The chemical problem at this site is how to cover exposed hydrocarbon and aromatic side chains while accommodating the charged and polar groups scattered among them. The target is a bacterial protein annotated as cAMP-binding protein-catabolite gene activator and regulatory subunit of cAMP-dependent protein kinase. The binder, an 86-residue miniprotein, meets it with its first helix. All structures and outcomes here are model predictions, not experimental results.

Target sequence: MKEITRIATFRDLSAQGRQRLESGALTYRFPPGKTIIEKGQDVSGAYFVLEGSLRVFTLLPGGKEATLYPIRPGETCVLAMNSLFNDLLYPAWVQTEEQPTTVAVVPGRLYRALFETEPVIQDLTVRTLSTLVFRLMAELDQVHACTVEQRLGNFLVVRASGKGEVRLTQQEIAGHIGTTREVVARLTSRMAARGLIATGRGKITLLQPTALVSPAGTEDCG

Starting binder: GGKVIAILEMLIFTFKQMKAGFPIYFEARIKRNKKLIRDDPSVSDKRKEEKRAQIVEDKRLSKEYDKLFTGIIEALQEALEAEENQ

Modelled complex:
Amino acid sequence: MKEITRIATFRDLSAQGRQRLESGALTYRFPPGKTIIEKGQDVSGAYFVLEGSLRVFTLLPGGKEATLYPIRPGETCVLAMNSLFNDLLYPAWVQTEEQPTTVAVVPGRLYRALFETEPVIQDLTVRTLSTLVFRLMAELDQVHACTVEQRLGNFLVVRASGKGEVRLTQQEIAGHIGTTREVVARLTSRMAARGLIATGRGKITLLQPTALVSPAGTEDCG
Amino acid sequence: GGKVIAILEMLIFTFKQMKAGFPIYFEARIKRNKKLIRDDPSVSDKRKEEKRAQIVEDKRLSKEYDKLFTGIIEALQEALEAEENQ
């Protein structure tokens, strides 16, 4: 059984903080593919991966899963000091990945007590929450970019002549698909570099129309 | 779409945790500094005045962060509602 105090962040706890953590934290072992938190579940405390990995995800229409982010050893998926915020429901599912996973749970009351007295826990909390905000913002930007790329690809296929040519300016295309010229320029440059289109002489020539409708790496676009 | 909804819900969850945690953090700092001013004879008069200034600043920052997080949560809730209505 691995102790939660082996996580490097906790090495700088006070002696009292370490004793409280060791006596109050709970350790659980889960098989692969086990859901440990359900969307809408009332959650309290911090869940740390000691060994294995977790996945935070949501369900899309039709039941397809969309991963938001993984949680690796030494990381946490849930930080809830919800004794002050009793209606805080977890907005996603959390599941073990392909290997057995050991999770340490610091109950919410204990986590709050450590947070009040231990600078190490205060720093961990801020770093964890800030990192999550940045990860989610990056994921949102990726979904937005994929959505515009899908609209552009579909637009080009629908608008192309019998010769596979689209004779519109980047500004005109941007207007049709609801974006800026600069975004269209960036996406068409990327498509050209991937061999999907050729640009020049006031036209766009479709080289791989089927790939434009279903670009590689865009399956997770919401 | 569904993934955007989930991202917004998780952002709201995350900022609600920040909003709950920051007052606790600042109150803990304030209580510690008040105790040092009151109870620790090794703390010089200059050091006491520095800690009094820190208490004033911590109270100000606590109010500013609460206002900030409230505004962010409200904006995210509006974005979530707009996405759900598409």

Mutations are always in the binder. Each variant is built on, and compared with, the baseline, meaning the best design so far.

## Variant 1

Introduced together, lysine in place of Met10, glutamate in place of Gln17, serine in place of Ala20 and asparagine in place of Ala28 give a greatly compromised predicted affinity. The model cannot place this binder reliably. In the baseline, Met10 lies against target Tyr90, Pro91 and Leu136, and Gln17 against target Leu79 and Leu129. Putting charges on these nonpolar surfaces is a plausible cause, though no mutation is isolated.

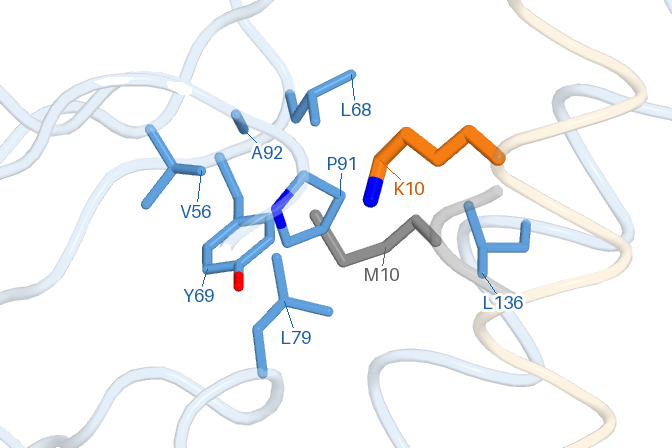
Lysine in place of Met10 near target Tyr69, Pro91 and Leu136, with the old side chain gray, the new one orange and target residues blue. Throughout, dashed lines are the polar contacts of just the one model drawn; the text goes by what most predictions agree on, which may be fewer bonds.

## Variant 2

In a word, the prediction for methionine in place of Lys3 with arginine in place of Phe13 is worse. Met3 keeps lysine's packing but cannot form its salt bridge to target Glu139. Arg13 retains target Leu88 and Pro91 while losing Val43, Leu89 and Tyr90, and binder Glu9 loses its salt bridge to target Lys39. New contacts elsewhere apparently do not compensate.

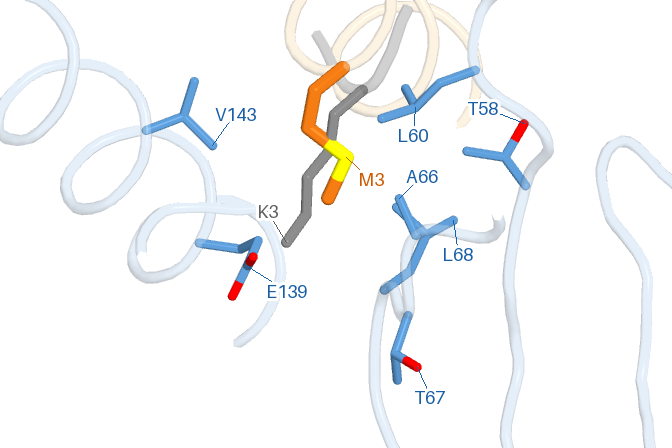
Methionine in place of Lys3, with target Ala66, Leu68, Glu139 and Val143.

## Variant 3

Versus the baseline, alanine in place of Gly21 with glutamine in place of Arg29 is predicted to bind better. Glycine only grazes the target, whereas alanine's methyl group rests on target Phe85 and Phe115. Alanine also favors a helix more than glycine does. Position 29 goes from no stable contact to brushing target Gln122. Ala21 offers the readier explanation, but the two are not separated, and both enter the baseline.

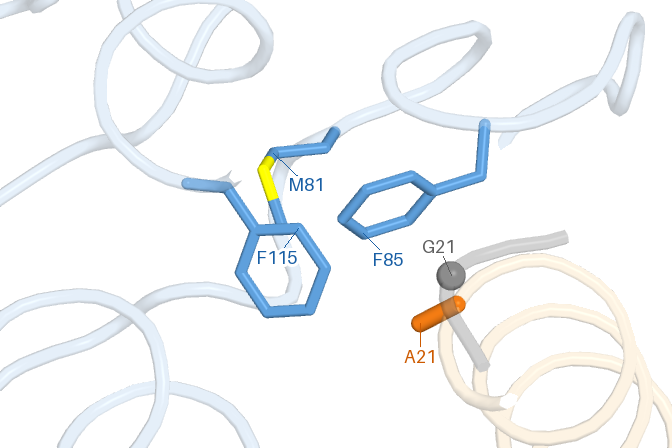
Alanine in place of Gly21, with target Met81, Phe85 and Phe115.

## Variant 4

With glutamine in place of Glu9, alanine in place of Met10, lysine in place of Leu11 and valine in place of Ile24, predicted affinity is sharply diminished. No dependable pose emerges. The mutations remove the charge that pairs with target Lys39, shorten two packing side chains, and put a charge where leucine covers target Val133 and Leu136. Any of these could contribute.

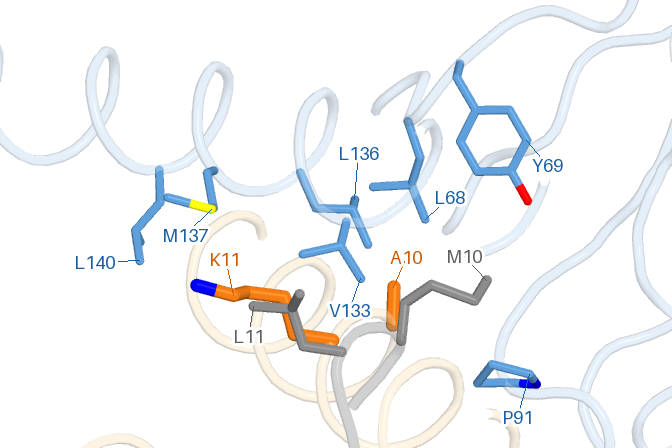
Alanine in place of Met10 and lysine in place of Leu11, with target Pro91, Val133 and Leu136.

## Variant 5

Introducing aspartate in place of Phe13 and tryptophan in place of Phe22 compromises predicted affinity. Trp22 touches target Val126 just as phenylalanine does. Asp13 loses target Leu89 and Tyr90, as arginine did. This suggests that the target's loop prefers a nonpolar ring to either charge, although both tests include a second mutation.

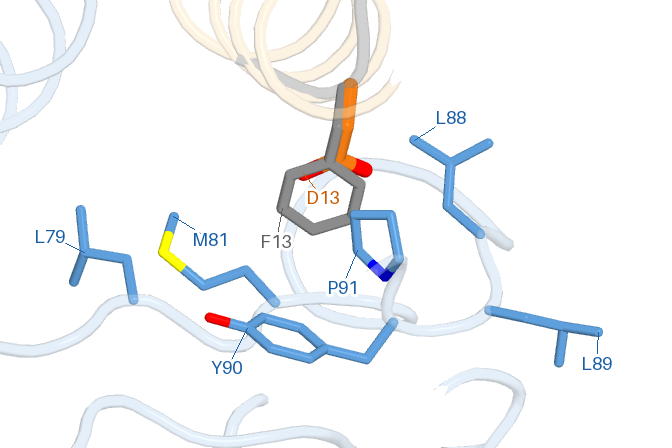
Aspartate in place of Phe13, with target Leu88, Leu89, Tyr90 and Pro91.

## Variant 6

For leucine in place of Lys3, the one-word prediction is neutral. Lysine packs against target Ala66, Leu68 and Val143, hydrogen bonds to the Thr67 backbone and pairs with Glu139. Leucine keeps only Val143. Polar contacts must pay for the water they displace, which may be why these are dispensable. The baseline keeps lysine.

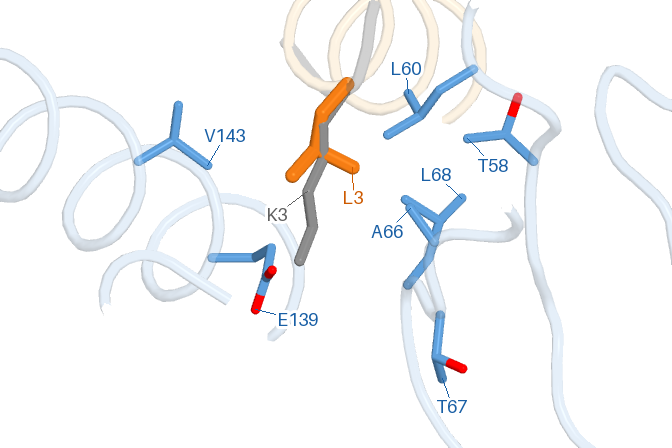
Leucine in place of Lys3, with target Thr67, Leu68, Glu139 and Val143.

## Variant 7

Compared with the baseline, leucine in place of Gly2 is expected to bind about equally well. Glycine skims target Thr58 and Leu60. Leucine settles against Leu60 and Pro61, while binder Lys3 loses its hydrogen bond to target Thr67. Packing at a flexible helix end may be worth little, and the mutation is not kept.

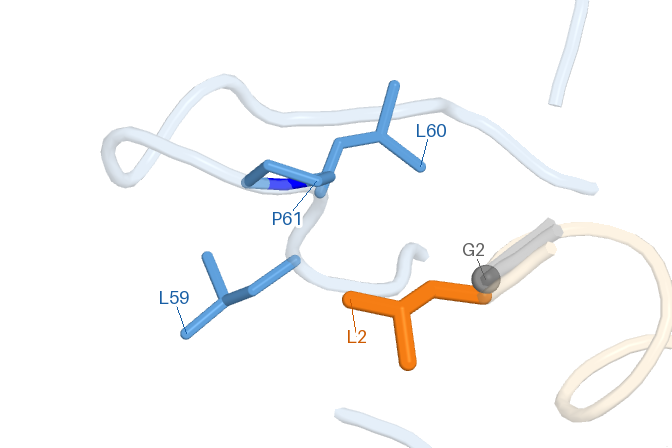
Leucine in place of Gly2, with target Leu59, Leu60 and Pro61.

## Variant 8

The status of aspartate in place of Met10 is diminished predicted affinity. Aspartate retains target Pro91 and Leu136 and gains a hydrogen bond to Tyr69, but loses Tyr90. That bond probably cannot repay the cost of stripping water from a carboxylate in largely nonpolar surroundings.

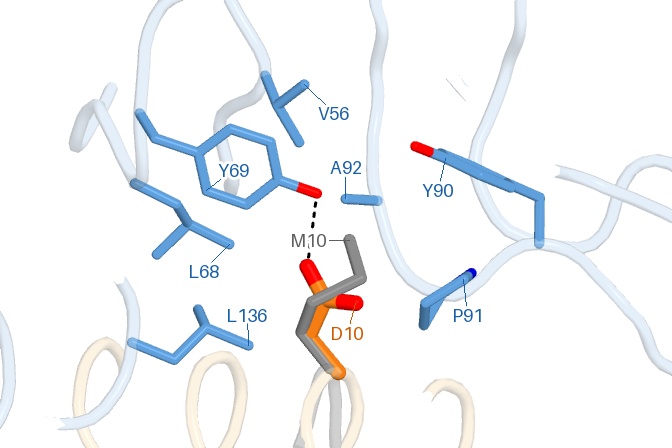
Aspartate in place of Met10, with target Tyr69, Tyr90, Pro91 and Leu136.

## Variant 9

Introduced into the binder, isoleucine in place of Val4 leaves predicted affinity essentially conserved. Both side chains lie against target Leu140 and Val143, so the extra carbon finds no new partner. Valine stays.

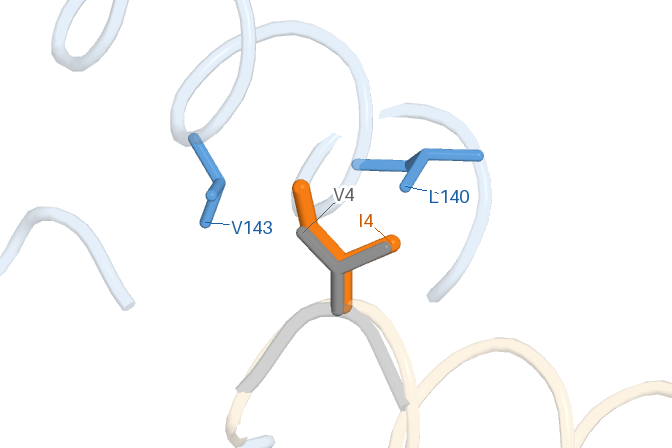
Isoleucine in place of Val4, with target Leu140 and Val143.

## Variant 10

Valine in place of Ile7 with lysine in place of Gln17 can be summed up as worse in the model. The shorter Val7 no longer reaches target Glu139. Lys17 adds hydrogen bonds to target Asn86 and the Met81 backbone, plus packing against Leu88. However, binder Val4, Ala6 and Ala21 lose target Leu140, Leu68 and Phe115, respectively, so local gains may come at the expense of the whole helix's fit.

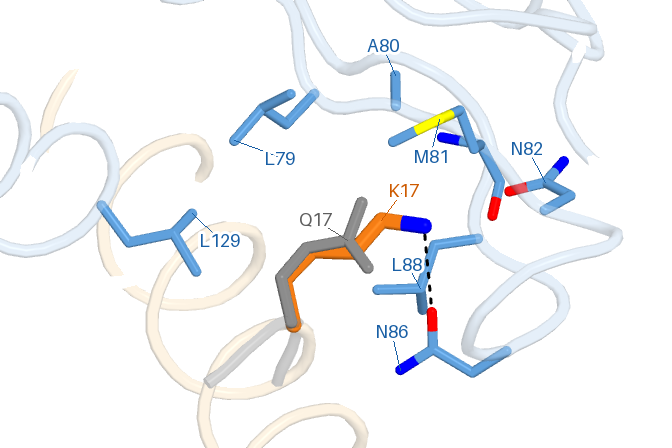
Lysine in place of Gln17, with target Met81, Asn86, Leu88 and Leu129.

## Variant 11

Versus the baseline, isoleucine in place of Met10 is predicted to bind worse. Like aspartate, it keeps target Pro91 and Leu136 but loses Tyr90. Binder Lys3 also loses its hydrogen bond to target Thr67, and binder Ala6 its contact with target Leu68. Hydrophobicity alone is evidently insufficient, and methionine's long, flexible, unbranched chain probably fits this space better.

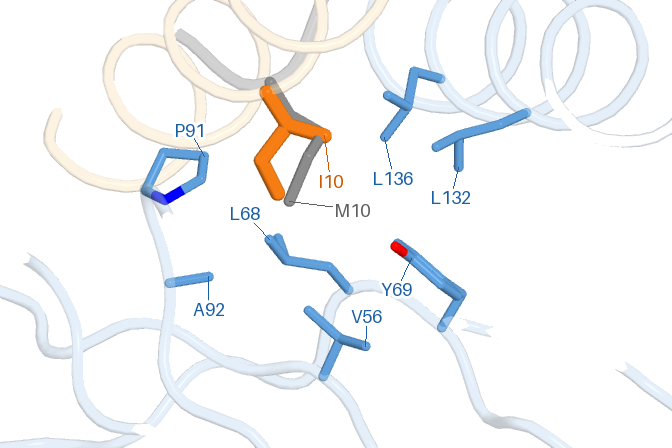
Isoleucine in place of Met10, with target Tyr69, Pro91 and Leu136.

## Variant 12

With glycine in place of Lys3, leucine in place of Ala6, tyrosine in place of Phe13 and tyrosine in place of Ala28, predicted affinity falls steeply. Gly3 gives up all of lysine's contacts, and binder Met10 loses target Tyr90. Yet Leu6 keeps alanine's partners, Tyr13 adds a hydrogen bond to the backbone of target Leu79, and Tyr28 adds target Thr117. The contacts do not clearly account for so large a drop.

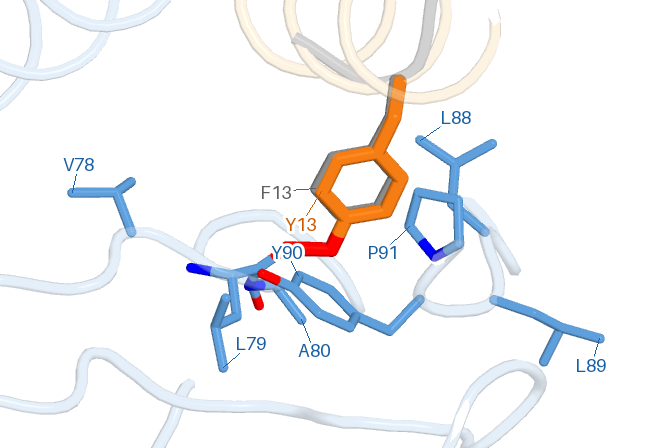
Tyrosine in place of Phe13, with target Leu79, Leu88, Tyr90 and Pro91.

## Variant 13

Together, proline in place of Ala6, methionine in place of Ile7, methionine in place of Lys16 and leucine in place of Ala21 give a compromised predicted affinity. Pro6 loses target Leu68, Met7 loses target Leu136, and Met16 lacks the earlier backbone hydrogen bond with target Asn86. Leu21 finds no new partner. Proline has no amide hydrogen and may distort the helix, which would fit binder Lys3 slipping off target Leu68 and Val143.

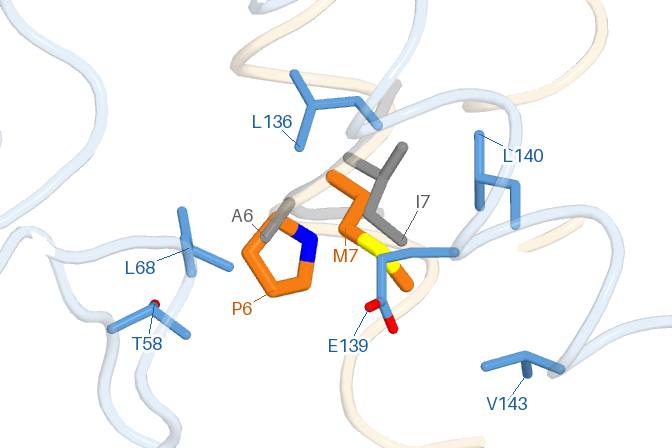
Methionine in place of Ile7 and proline in place of Ala6, with target Thr58, Leu68, Leu136 and Leu140.

## Variant 14

If I had to sum up phenylalanine in place of Met18, the predicted verdict would be better. Methionine touches target Leu129, and the ring extends that contact to Ser130. A broad, rigid side chain probably covers more of this target helix while giving up less freedom of motion. The gain belongs to this single mutation, and Phe18 joins the baseline.

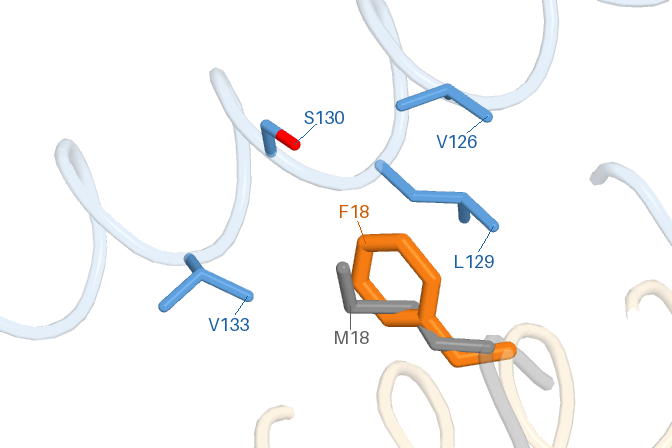
Phenylalanine in place of Met18, with target Val126, Leu129, Ser130 and Val133.

## Variant 15

Against the new baseline, serine in place of Gly2 with isoleucine in place of Phe15 is expected to bind worse. Ser2 gains packing on target Leu60 and Pro61, but Ile15 scarcely reaches target Val133, on which phenylalanine rests. Since similar contacts from leucine at position 2 were neutral, the missing ring is the likelier cause, though it is not tested alone.

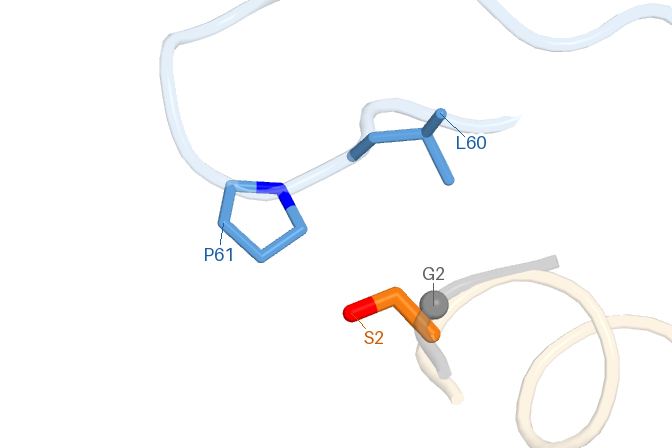
Serine in place of Gly2, with target Leu60 and Pro61.

## Variant 16

For valine in place of Ala6, glutamate in place of Thr14, isoleucine in place of Lys16 and serine in place of Tyr25, predicted affinity is greatly diminished. Val6 loses target Leu68, Ser25 loses target Gln122, and Ile16 adds target Asn86. Glu14 leaves target Leu129 and sets a charge against Leu132 and Val133, which is probably costly. Binder Glu9 also loses its salt bridge, so the damage may have several sources.

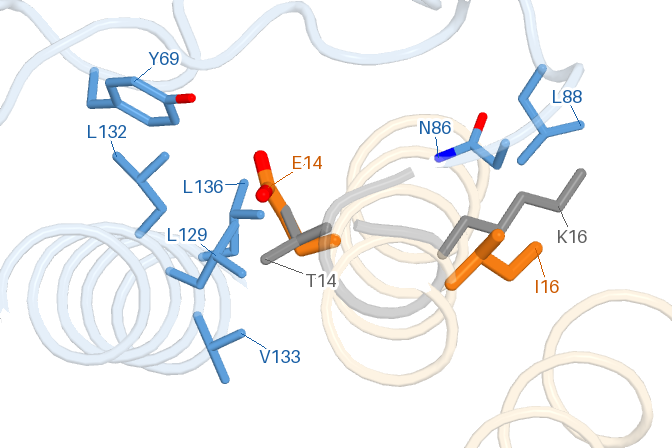
Glutamate in place of Thr14 and isoleucine in place of Lys16, with target Asn86, Leu88, Leu132 and Val133.

## Variant 17

Introduced alone, valine in place of Ala28 gives a roughly conserved predicted affinity. Either residue touches only target Glu116, which presumably offers little reward for more hydrocarbon. Alanine stays.

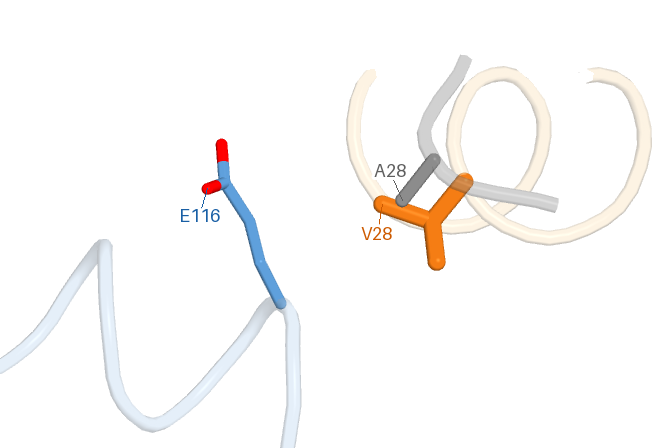
Valine in place of Ala28, with target Glu116.

## Variant 18

Taking threonine in place of Val4, alanine in place of Pro23, tyrosine in place of Phe26 and alanine in place of Glu27 together, the prediction in a word is better. Thr4 keeps target Leu140 but loses Val143, and binder Thr14 gains target Leu132. Positions 23 and 26 make no lasting target contact before or after, and position 27 loses a faint one with target Arg112. These contacts hardly explain the gain. Replacing a mid-helix proline may steady the binder, but that is an inference. All four mutations are kept.

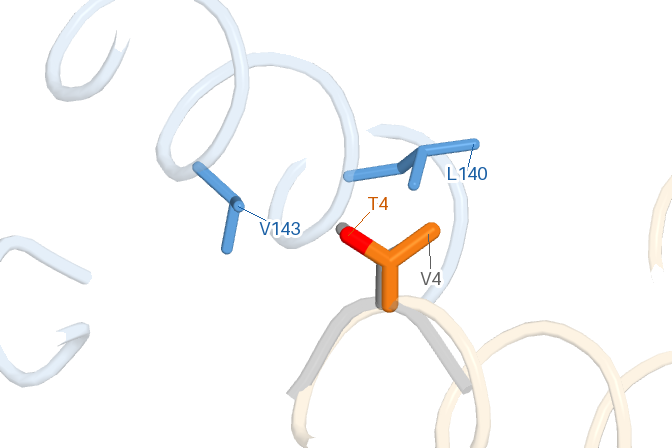
Threonine in place of Val4, with target Leu140 and Val143.

## What this target wants

Variant 18 is the best design overall. It is predicted to bind far better than the start, with a confidently modelled interface, and carries Thr4, Phe18, Ala21, Ala23, Tyr26, Ala27 and Gln29.

Final binder: GGKTIAILEMLIFTFKQFKAAFAIYYAAQIKRNKKLIRDDPSVSDKRKEEKRAQIVEDKRLSKEYDKLFTGIIEALQEALEAEENQ

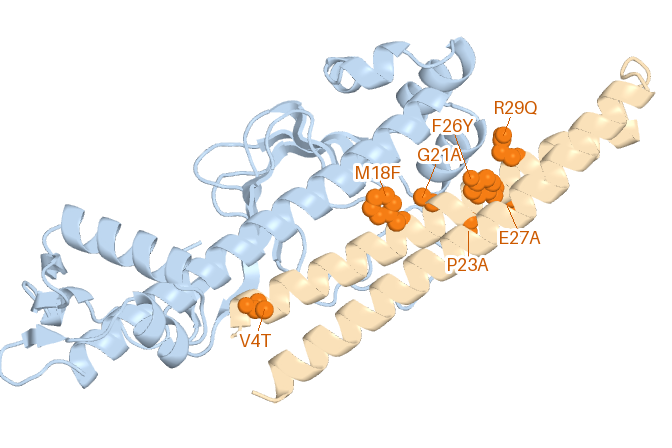
The final complex, with the target pale blue, the binder pale orange and side chains that differ from the start as orange spheres.

The predictions favor one continuous helix with a well-fitted nonpolar face. Single mutations give the firmest guidance: flexible methionine at binder position 10, against target Tyr90, Pro91 and Leu136, and phenylalanine at 18, over target Leu129 and Ser130.

Combined mutations suggest the rest. Binder Ile7 and Leu11 supply aliphatic packing around target Leu136, Phe13 covers the target loop from Leu88 to Pro91, and Phe15 reaches target Val133. Small Ala6 suits target Thr58 and Leu68, while uncharged Thr14 and Gln17 border target Leu129. Binder Ala21, Ile24 and Tyr25 gather around target Phe115, and binder Glu9 pairs with target Lys39.

Extra hydrocarbon at binder positions 2, 4 and 28 brings no predicted benefit, and the salt bridge from Lys3 appears optional. The predictions argue against aspartate or isoleucine at position 10 and, less directly, against charges at 11, 13, 14 and 17, proline within the helix, and new hydrogen bonds gained at the expense of nonpolar packing.